The target is a bacterial Knr4/Smi1-like domain-containing protein.

Target sequence: MFDDLEALVAQRPRVKVFSGRQVDPGLIQDAEDELGIPLPESYKEWLLNFGNLRVGAYPVLTLAPRDVRDISDSDLIYNFRLDARDGGLPVGYISLHLPDTDESFYFDASNGLINGEYPVVRRDWFDGRYEPFAENFRHFLGKIIRLA

Starting binder sequence: HNLSEEEFRREVAKKEALEIKKIAKEKIEYMKNPKNIKSLEGALYLIPDLESIVEFVDENIENYKKLEKELEKFEGTIERVVEFIKKYKK

Predicted structure:
């Protein structure tokens, strides 16, 4: 999947991948400990090899270094904490990509891992409904890049 | 001649967005200089967050409704970056 990532991104001017940051494995363990559930395998693979992609102004959420985790809008756990404080998400939903007020994307962990993965759901903010979007993170990533 | 409500909102949102963009660019340049900041890893991680704000403003400068929706979030992001800078400045 990630072997052709640079070529795919090059065709999409609004999509950016920032070099120089791969997520330390210890940060993944810290995140799983706080979430109380495992992260899906394709997302962990992406974190370890890239961990940084933006569509326009909006990142796919990642894991920030510890000294900035509590302040970075792009951090998964930062957003998880905000979601828990604010309420309103279905149980088992974890914010993954929050591009603007028109839509947002979540891992749906409510049924646990299926073949090491969670499906990704999309919320349409116009009508507030959640709908299936991708089978897993790998499919999600390819899809948002192609749609950008 | 008085501005319509829409014209006024458009001008206010644009002015505020440009000020936020200016501040974001200033903090980017500050953090890029390793003489200014102790936590280079943290700074390099935060710079894309601020670059995203600059790009959003550039992309949406004529869409005051989108600007209005995001300005409070961007101000919060900048405030947290300022706190990081205060904590880690050399």
């Amino acid at each position: 999947m990630f072997d052709d990532l640079e070529a795919l991104v090059a065709q999409r001017p609004r999509v950016k991948v920032f070099s120089g940051r791969q997520v330390d494995p210890g940060l993944i363990q810290d995140a799983e400990d706080e979430l109380g559930i495992p992260l899906p395998e394709s997302y962990k693979e992406w974190l370890l090899n890239f961990g940084n992609l933006r569509v326009g102004a909006y990142p796919v959420l990642t894991l920030a270094p510890r000294d900035v985790r509590d302040i970075s809008d792009s951090d998964l756990i930062y957003n998880f904490r905000l979601d828990a404080r604010d309420g309103g998400l279905p149980v088992g939903y974890i914010s993954l990509h929050l591009p603007d007020t028109d839509e947002s994307f979540y891992f749906d962990a409510s049924n646990g891992l299926i073949n090491g993965e969670y499906p990704v759901v999309r919320r349409d903010w116009f009508d507030g409904r959640y709908e299936p979007f991708a089978e897993n993170f790998r499919h999600f990533l390819g899809k948002i890049i192609r749609l950008a | 001649h008085n501005l319509s409500e829409e014209e006024f909102r458009r001008e206010v949102a644009k002015k505020e967005a440009l000020e936020i963009k200016k501040i974001a660019k200033e903090k980017i340049e500050y953090m890029k200089n390793p003489k200014n900041i102790k936590s280079l890893e943290g700074a390099l991680y935060l710079i894309p967050d601020l670059e995203s704000i600059v790009e959003f403003v550039d992309e949406n400068i004529e869409n005051y409704k989108k600007l209005e929706k995001e300005l409070e979030k961007f101000e919060g992001t900048i405030e947290r970056v300022v706190e990081f800078i205060k904590k880690y400045k050399k």

All structures and outcomes here are computed predictions, and none has been checked by experiment.

## Design 1: Lys73

What happens when K73A shortens a lysine in the binder's helix 3?

The mutation is predicted to be deleterious and is dropped. Lys73 only grazes the target's Tyr58 and Asp73, and alanine makes no lasting contact. Elsewhere, binder Lys66 loses its salt bridge to target Asp100, and binder Lys69 leaves target Thr101. The lysine may help indirectly, perhaps by placing positive charge near an acidic surface.

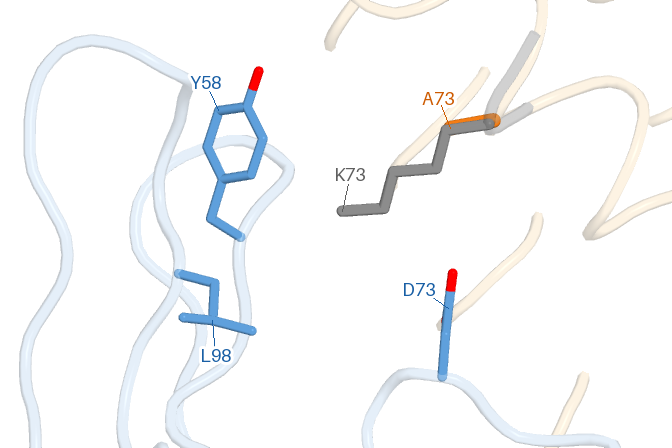
K73A near the target's Tyr58, Asp73 and Leu98, with the old side chain gray, the new one orange and target residues blue. Each close-up shows one of several predicted models, with close polar atoms joined by dashes; some don't hold up in repeat predictions, and the text doesn't count them.

## Design 2: Ser39 and Glu70

How does the binder fare with S39D in a loop and E70M in helix 3?

It ranks better and becomes the parent sequence. Asp39 trades a hydrogen bond to the target's Asp67 for a close like charge, which looks unhelpful. Met70, however, rests against target Asp100 and Thr101, where glutamate made little contact. Removing a negative charge near Asp100 could explain the gain, but contacts also shift along binder helix 2, and neither mutation is tested alone.

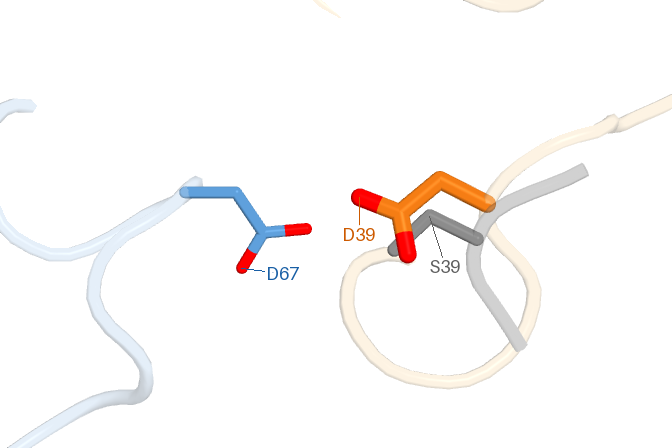
S39D beside the target's Asp67.

## Design 3: Glu41, Tyr45, Ser52 and Thr77

What follows from E41L, Y45T and S52L in helix 2, plus T77S in helix 3?

The result is a large predicted loss, with no reliable binding pose. In the parent sequence, which is kept, Tyr45 lies against the target's Ala64, Pro65 and Val68, while Glu41 makes little contact. Binder Ser52 hydrogen-bonds to target Arg54 and Ala57, and binder Thr77 to target Asp73. Leucine cannot replace the serine's hydroxyl, but no single mutation can be blamed.

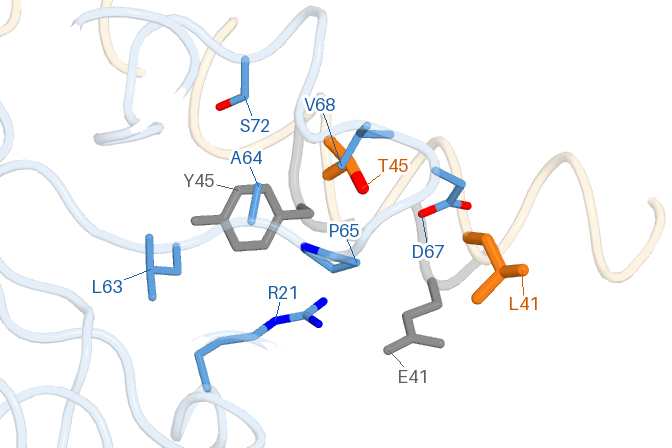
Y45T and E41L, overlaid on the earlier pose, near the target's Arg21, Ala64, Pro65 and Val68.

## Design 4: Lys73 and Arg80

What is the effect of pairing K73E and R80Y in helix 3?

The design ranks far worse and is discarded, as it cannot be placed dependably on the target. Binder Arg80 forms a salt bridge with the target's Asp73 and hydrogen-bonds to its Tyr78 and Ile71 backbone. Tyrosine lacks the charge for that network, and the new glutamate may repel the same aspartate. Either could contribute.

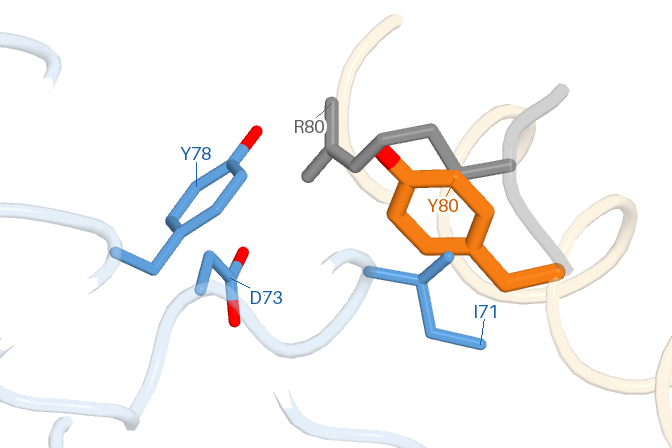
R80Y among the target's Ile71, Asp73 and Tyr78.

## Design 5: Tyr45, Leu46, Pro48 and Thr77

How do Y45N, L46F and P48Y in helix 2 combine with T77Y in helix 3?

Together they are predicted to be strongly deleterious, leaving no credible pose, so the parent sequence stays. There, Leu46 nestles against the target's Val68, Ile71 and Ser72, Pro48's backbone hydrogen-bonds to target Arg54, and Thr77 sits against target Asp73. Aromatic rings at all three sites may crowd the interface, though Tyr45's contacts are disturbed too.

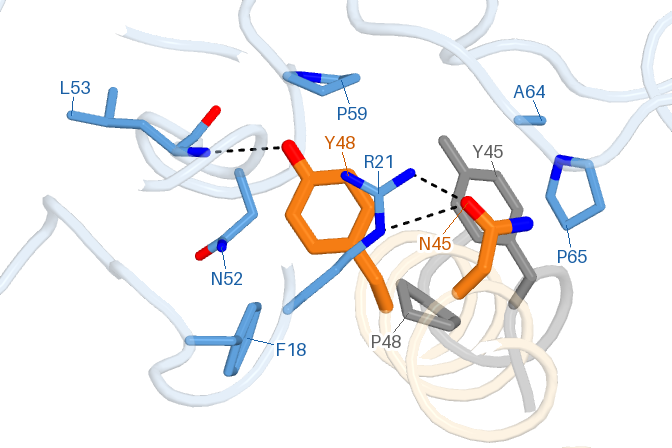
Y45N and P48Y near the target's Phe18, Arg21, Ala64 and Pro65.

## Design 6: Glu55

Does E55S in helix 2 change the prediction?

It is predicted to be neutral and is not adopted. Glu55 forms salt bridges with the target's Lys16 and Arg54 and lies against its Gly56 and Ala57, whereas serine merely brushes Ala57. Those salt bridges may add little because the charges are already well stabilized by water.

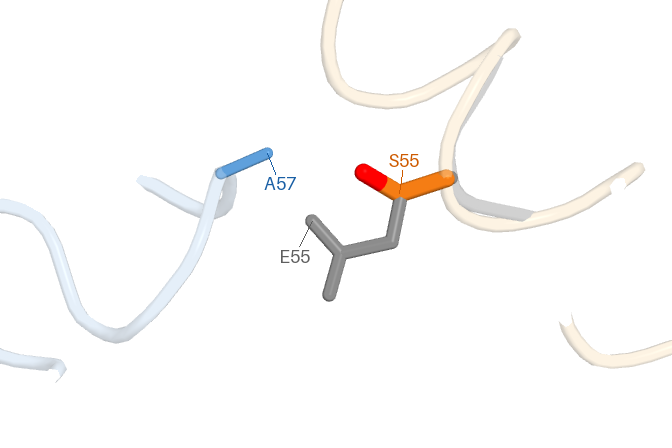
E55S near the target's Ala57, with the old binder overlaid on the new pose.

## Design 7: Tyr45 and Leu46

What do the neighboring helix 2 mutations Y45F and L46Y do?

They bring a large predicted loss and are rejected, with no trustworthy pose remaining. Y45F removes only a hydroxyl, keeping the ring that meets the target's Ala64, Pro65 and Val68. L46Y puts a bulky ring where leucine fits against target Val68, Ile71 and Ser72. That makes L46Y the likelier cause, although it is not isolated.

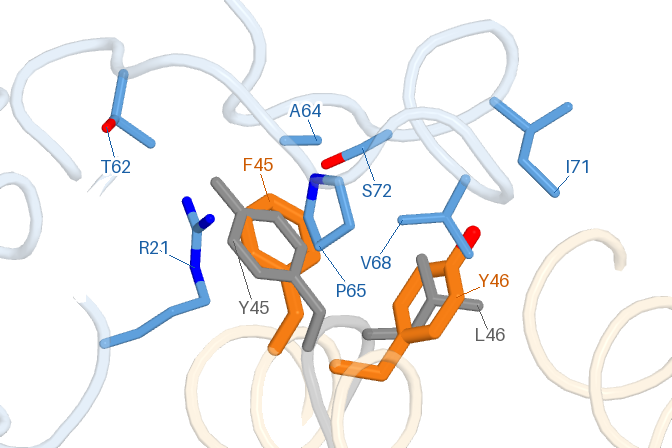
Y45F and L46Y near the target's Pro65, Val68, Ile71 and Ser72.

## Design 8: Leu46 and Phe84

Where does a design with L46E in helix 2 and F84H in helix 3 rank?

It ranks far worse, with no convincing placement, and the parent sequence stands. Binder Leu46 and Phe84 jointly cover the target's Val68 and Ile71. Glutamate and histidine are costly to pull out of water, so they probably suit this hydrophobic patch poorly.

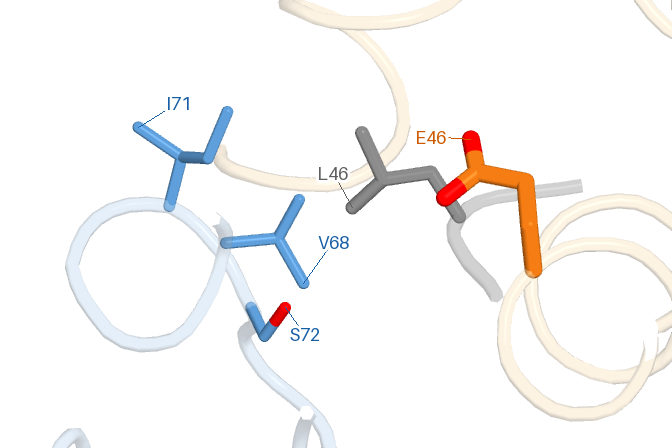
L46E facing the target's Val68, Ile71 and Ser72.

## Design 9: Met70

What comes of M70K in helix 3?

The ranking barely moves, so Met70 stays. Lysine keeps the contact with the target's Asp100 but loses the one with Thr101, while binder Leu44 gains a backbone hydrogen bond to target Arg21. Methionine itself seems unnecessary, consistent with design 2 having benefited from removing the glutamate.

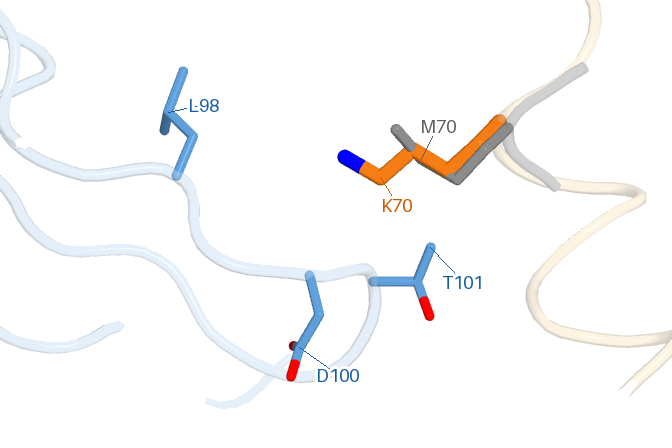
M70K near the target's Leu98, Asp100 and Thr101.

## Design 10: Lys69

How does the binder respond to K69G in helix 3?

The mutation is predicted to be neutral, and the parent sequence is retained. Lys69 leans on the target's Thr101, and glycine makes no stable contact. This interaction appears dispensable.

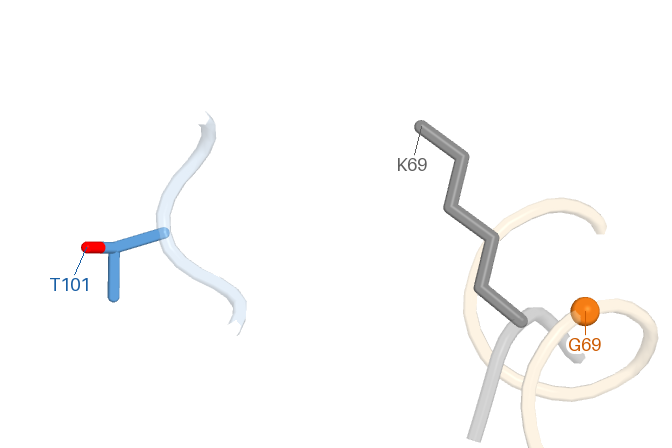
K69G beside the target's Thr101.

## Design 11: Pro48, Asp49, Lys73 and Arg80

What happens with P48E and D49E in helix 2, alongside K73S and R80K in helix 3?

A large predicted loss rules them out. Binder Lys80 reaches the target's Ile71 and Asp70 backbone but lacks arginine's links to its Asp73 and Tyr78. Binder Glu49 keeps hydrogen bonds to target Ser72 and Ser74, yet brings a like charge close to target Asp73. Binder Glu48 swaps a backbone hydrogen bond to target Arg54 for contact with Phe18, and binder Ser73 makes no lasting contact. Preserving charge at positions 49 and 80 may not preserve the necessary geometry, though all four mutations could contribute.

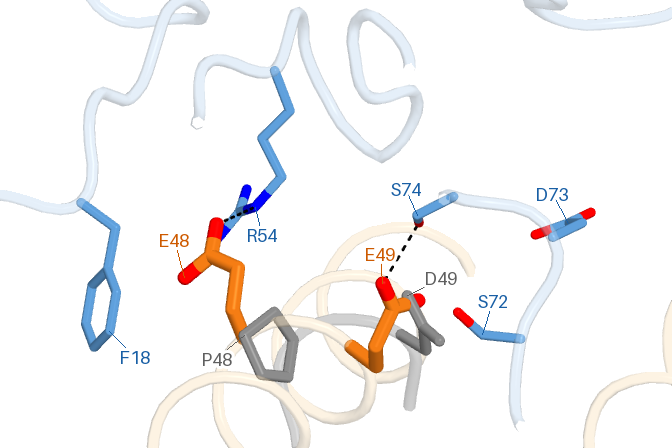
D49E and P48E near the target's Phe18, Arg54, Ser72, Asp73 and Ser74.

## Design 12: Leu44

Does L44Y in helix 2 make a difference?

The design ranks about the same and is not carried forward. Leu44 has no persistent target contact, and tyrosine only skims the target's Arg21, probably too lightly to matter.

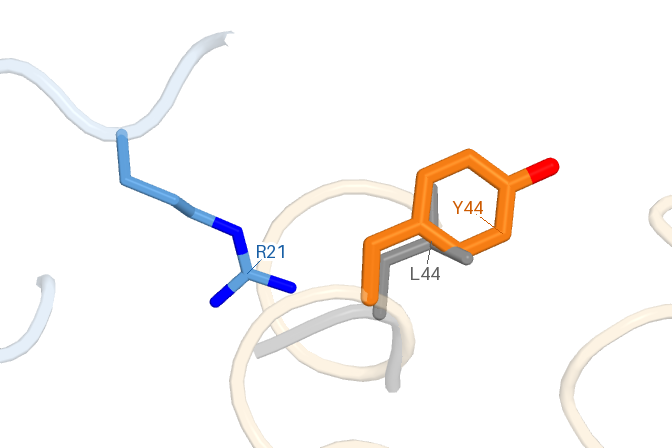
L44Y near the target's Arg21.

## Design 13: Pro48

What does P48D in helix 2 do on its own?

It is predicted to be beneficial and joins the parent sequence. In place of proline's backbone hydrogen bond to the target's Arg54, aspartate forms a salt bridge with that arginine and lies against target Phe18. Binder Asp49 also gains contact with target Asp73, although binder Tyr45 and Ser52 each lose an interaction. A negative charge plausibly suits this basic spot, and removing proline may ease strain in the helix.

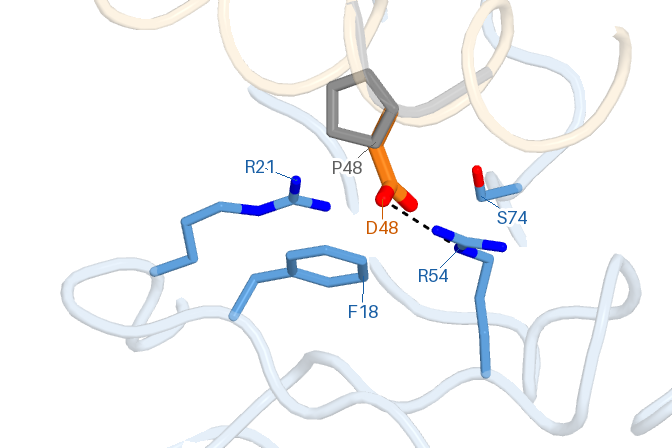
P48D among the target's Phe18, Arg21, Arg54 and Ser74.

## Design 14: Asp39

How does the loop mutation D39A fare?

Neither a gain nor a loss is predicted, so Asp39 remains. Alanine removes the like-charge pairing with the target's Asp67 and forms no regular contact. The apparent repulsion seems to cost little, perhaps because a loop can adjust.

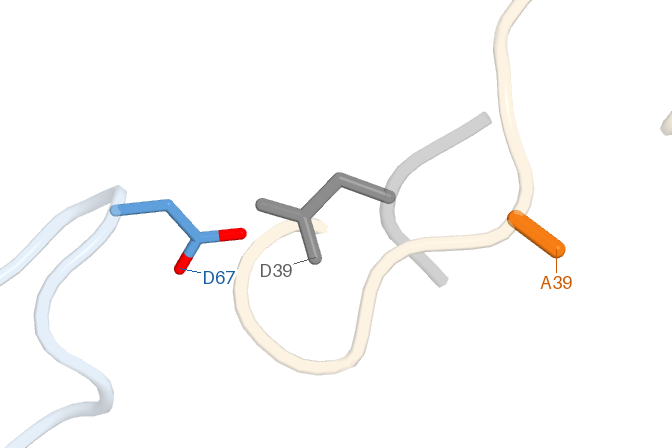
D39A beside the target's Asp67.

## Design 15: Gly42 and Glu59

What is the outcome of G42A with E59L, both in helix 2?

The pair ranks worse and is set aside. Ala42 presses against the target's Val68, which glycine hardly reached, and binder Tyr88 gains a hydrogen bond to target Asp67. Leu59, though, gives up glutamate's salt bridge to target Arg14. That lost bridge or crowding at position 42 could outweigh the new contacts.

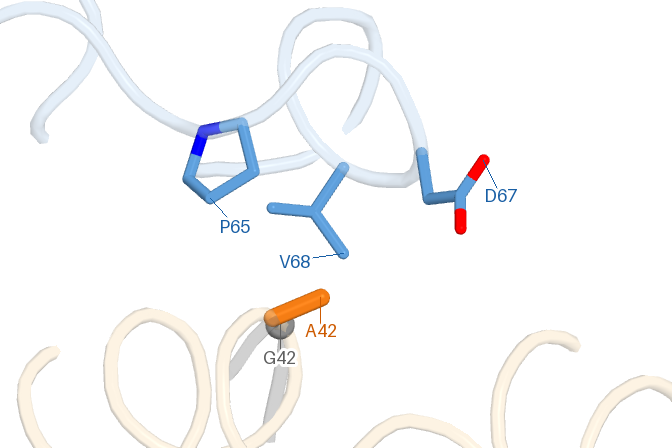
G42A near the target's Pro65, Asp67 and Val68.

## Design 16: Asp49, Ser52, Glu59 and Lys66

How does a design carrying D49A, S52V and E59Q in helix 2, and K66R in helix 3, compare?

It is predicted to be strongly deleterious and is not kept. Ala49 loses aspartate's hydrogen bonds to the target's Ser72, Ser74 and Asp73 backbone, and binder Gln59 loses the salt bridge to target Arg14. Binder Val52 adds contact with target Arg54, while position 66 stays marginal. The Asp49 network is the leading suspect, without proof.

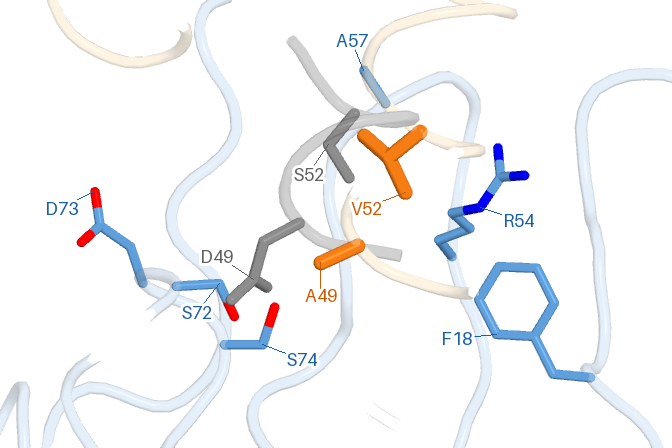
D49A and S52V near the target's Arg54, Ala57, Ser72, Asp73 and Ser74.

## Design 17: Gly42 and Lys69

What results from G42L in helix 2 with K69Y in helix 3?

There is a predicted loss, and the parent sequence is unchanged. Binder Leu42 packs against the target's Pro65, Asp67 and Val68, and binder Tyr69 adds target Trp125 to its Thr101 contact. These extra contacts do not explain the result. Both designs that enlarge Gly42 rank worse, hinting at limited room, but each carries a second mutation.

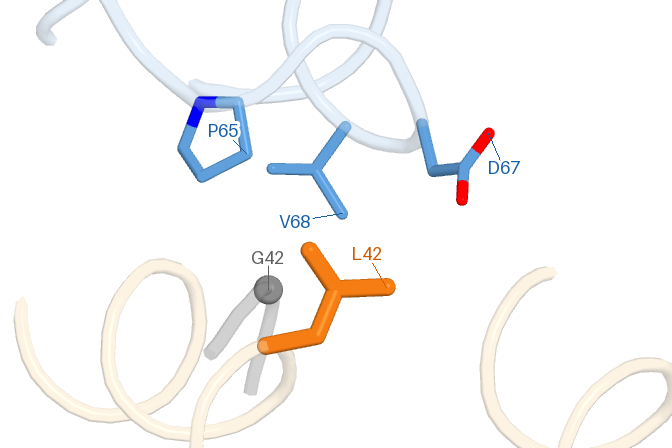
G42L against the target's Pro65, Asp67 and Val68.

## Design 18: Leu40, Tyr45, Leu71 and Phe74

What do L40P and Y45A in helix 2 do together with L71K and F74H in helix 3?

They give a predicted gain and are carried forward. Ala45 only brushes the target's Arg21, Ala64 and Pro65, against which tyrosine packed, so the ring is evidently dispensable here. Binder positions 40, 71 and 74 have no sustained target contact before or after, and binder Asp48 now pairs with target Arg21 rather than Arg54. The binder may settle differently, but the contacts do not single out a cause.

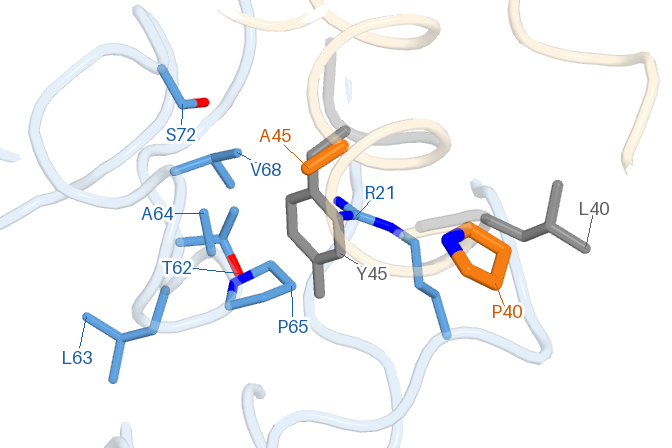
Y45A and L40P near the target's Arg21, Ala64, Pro65 and Val68.

## What the predictions favor

Design 18 is the best overall, ranking far better than the start, with a confidently predicted interface. It carries S39D, L40P, Y45A, P48D, E70M, L71K and F74H.

Final binder sequence: HNLSEEEFRREVAKKEALEIKKIAKEKIEYMKNPKNIKDPEGALALIDDLESIVEFVDENIENYKKLEKMKEKHEGTIERVVEFIKKYKK

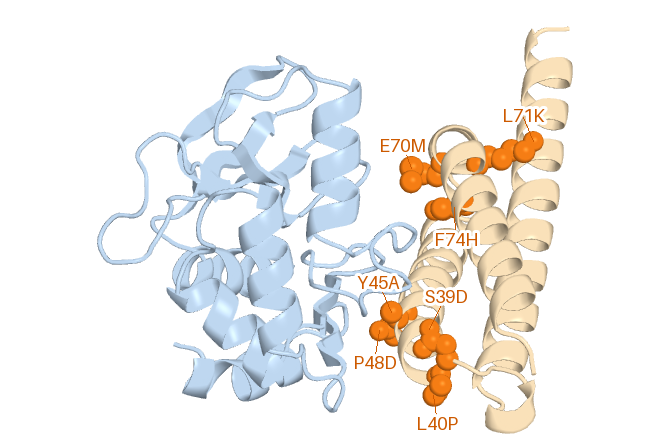
The final complex, with the target pale blue, the binder pale orange and side chains that differ from the start as orange spheres.

The predictions favor hydrophobic cover for the target's Val68 and Ile71, supplied by binder Leu46 and Phe84. Next to that patch, binder Asp49 hydrogen-bonds to the target's Ser72–Ser74 loop, while binder Arg80 and Thr77 engage target Asp73. Every design altering one of these five residues ranks far worse, though always with other mutations present.

An aspartate is favored at binder position 48, near the target's arginines, and lysine is preferred over alanine at binder position 73. More tentatively, the binder should keep Gly42 small and Glu59 acidic, facing target Arg14. Binder positions 39, 44, 55, 69 and 70 tolerate the single mutations tried, and position 45 needs no ring.

The predictions argue against aromatic or charged replacements for binder Leu46, against assuming that a similar side chain can stand in for Asp49 or Arg80, and against adding bulk simply to make more contacts.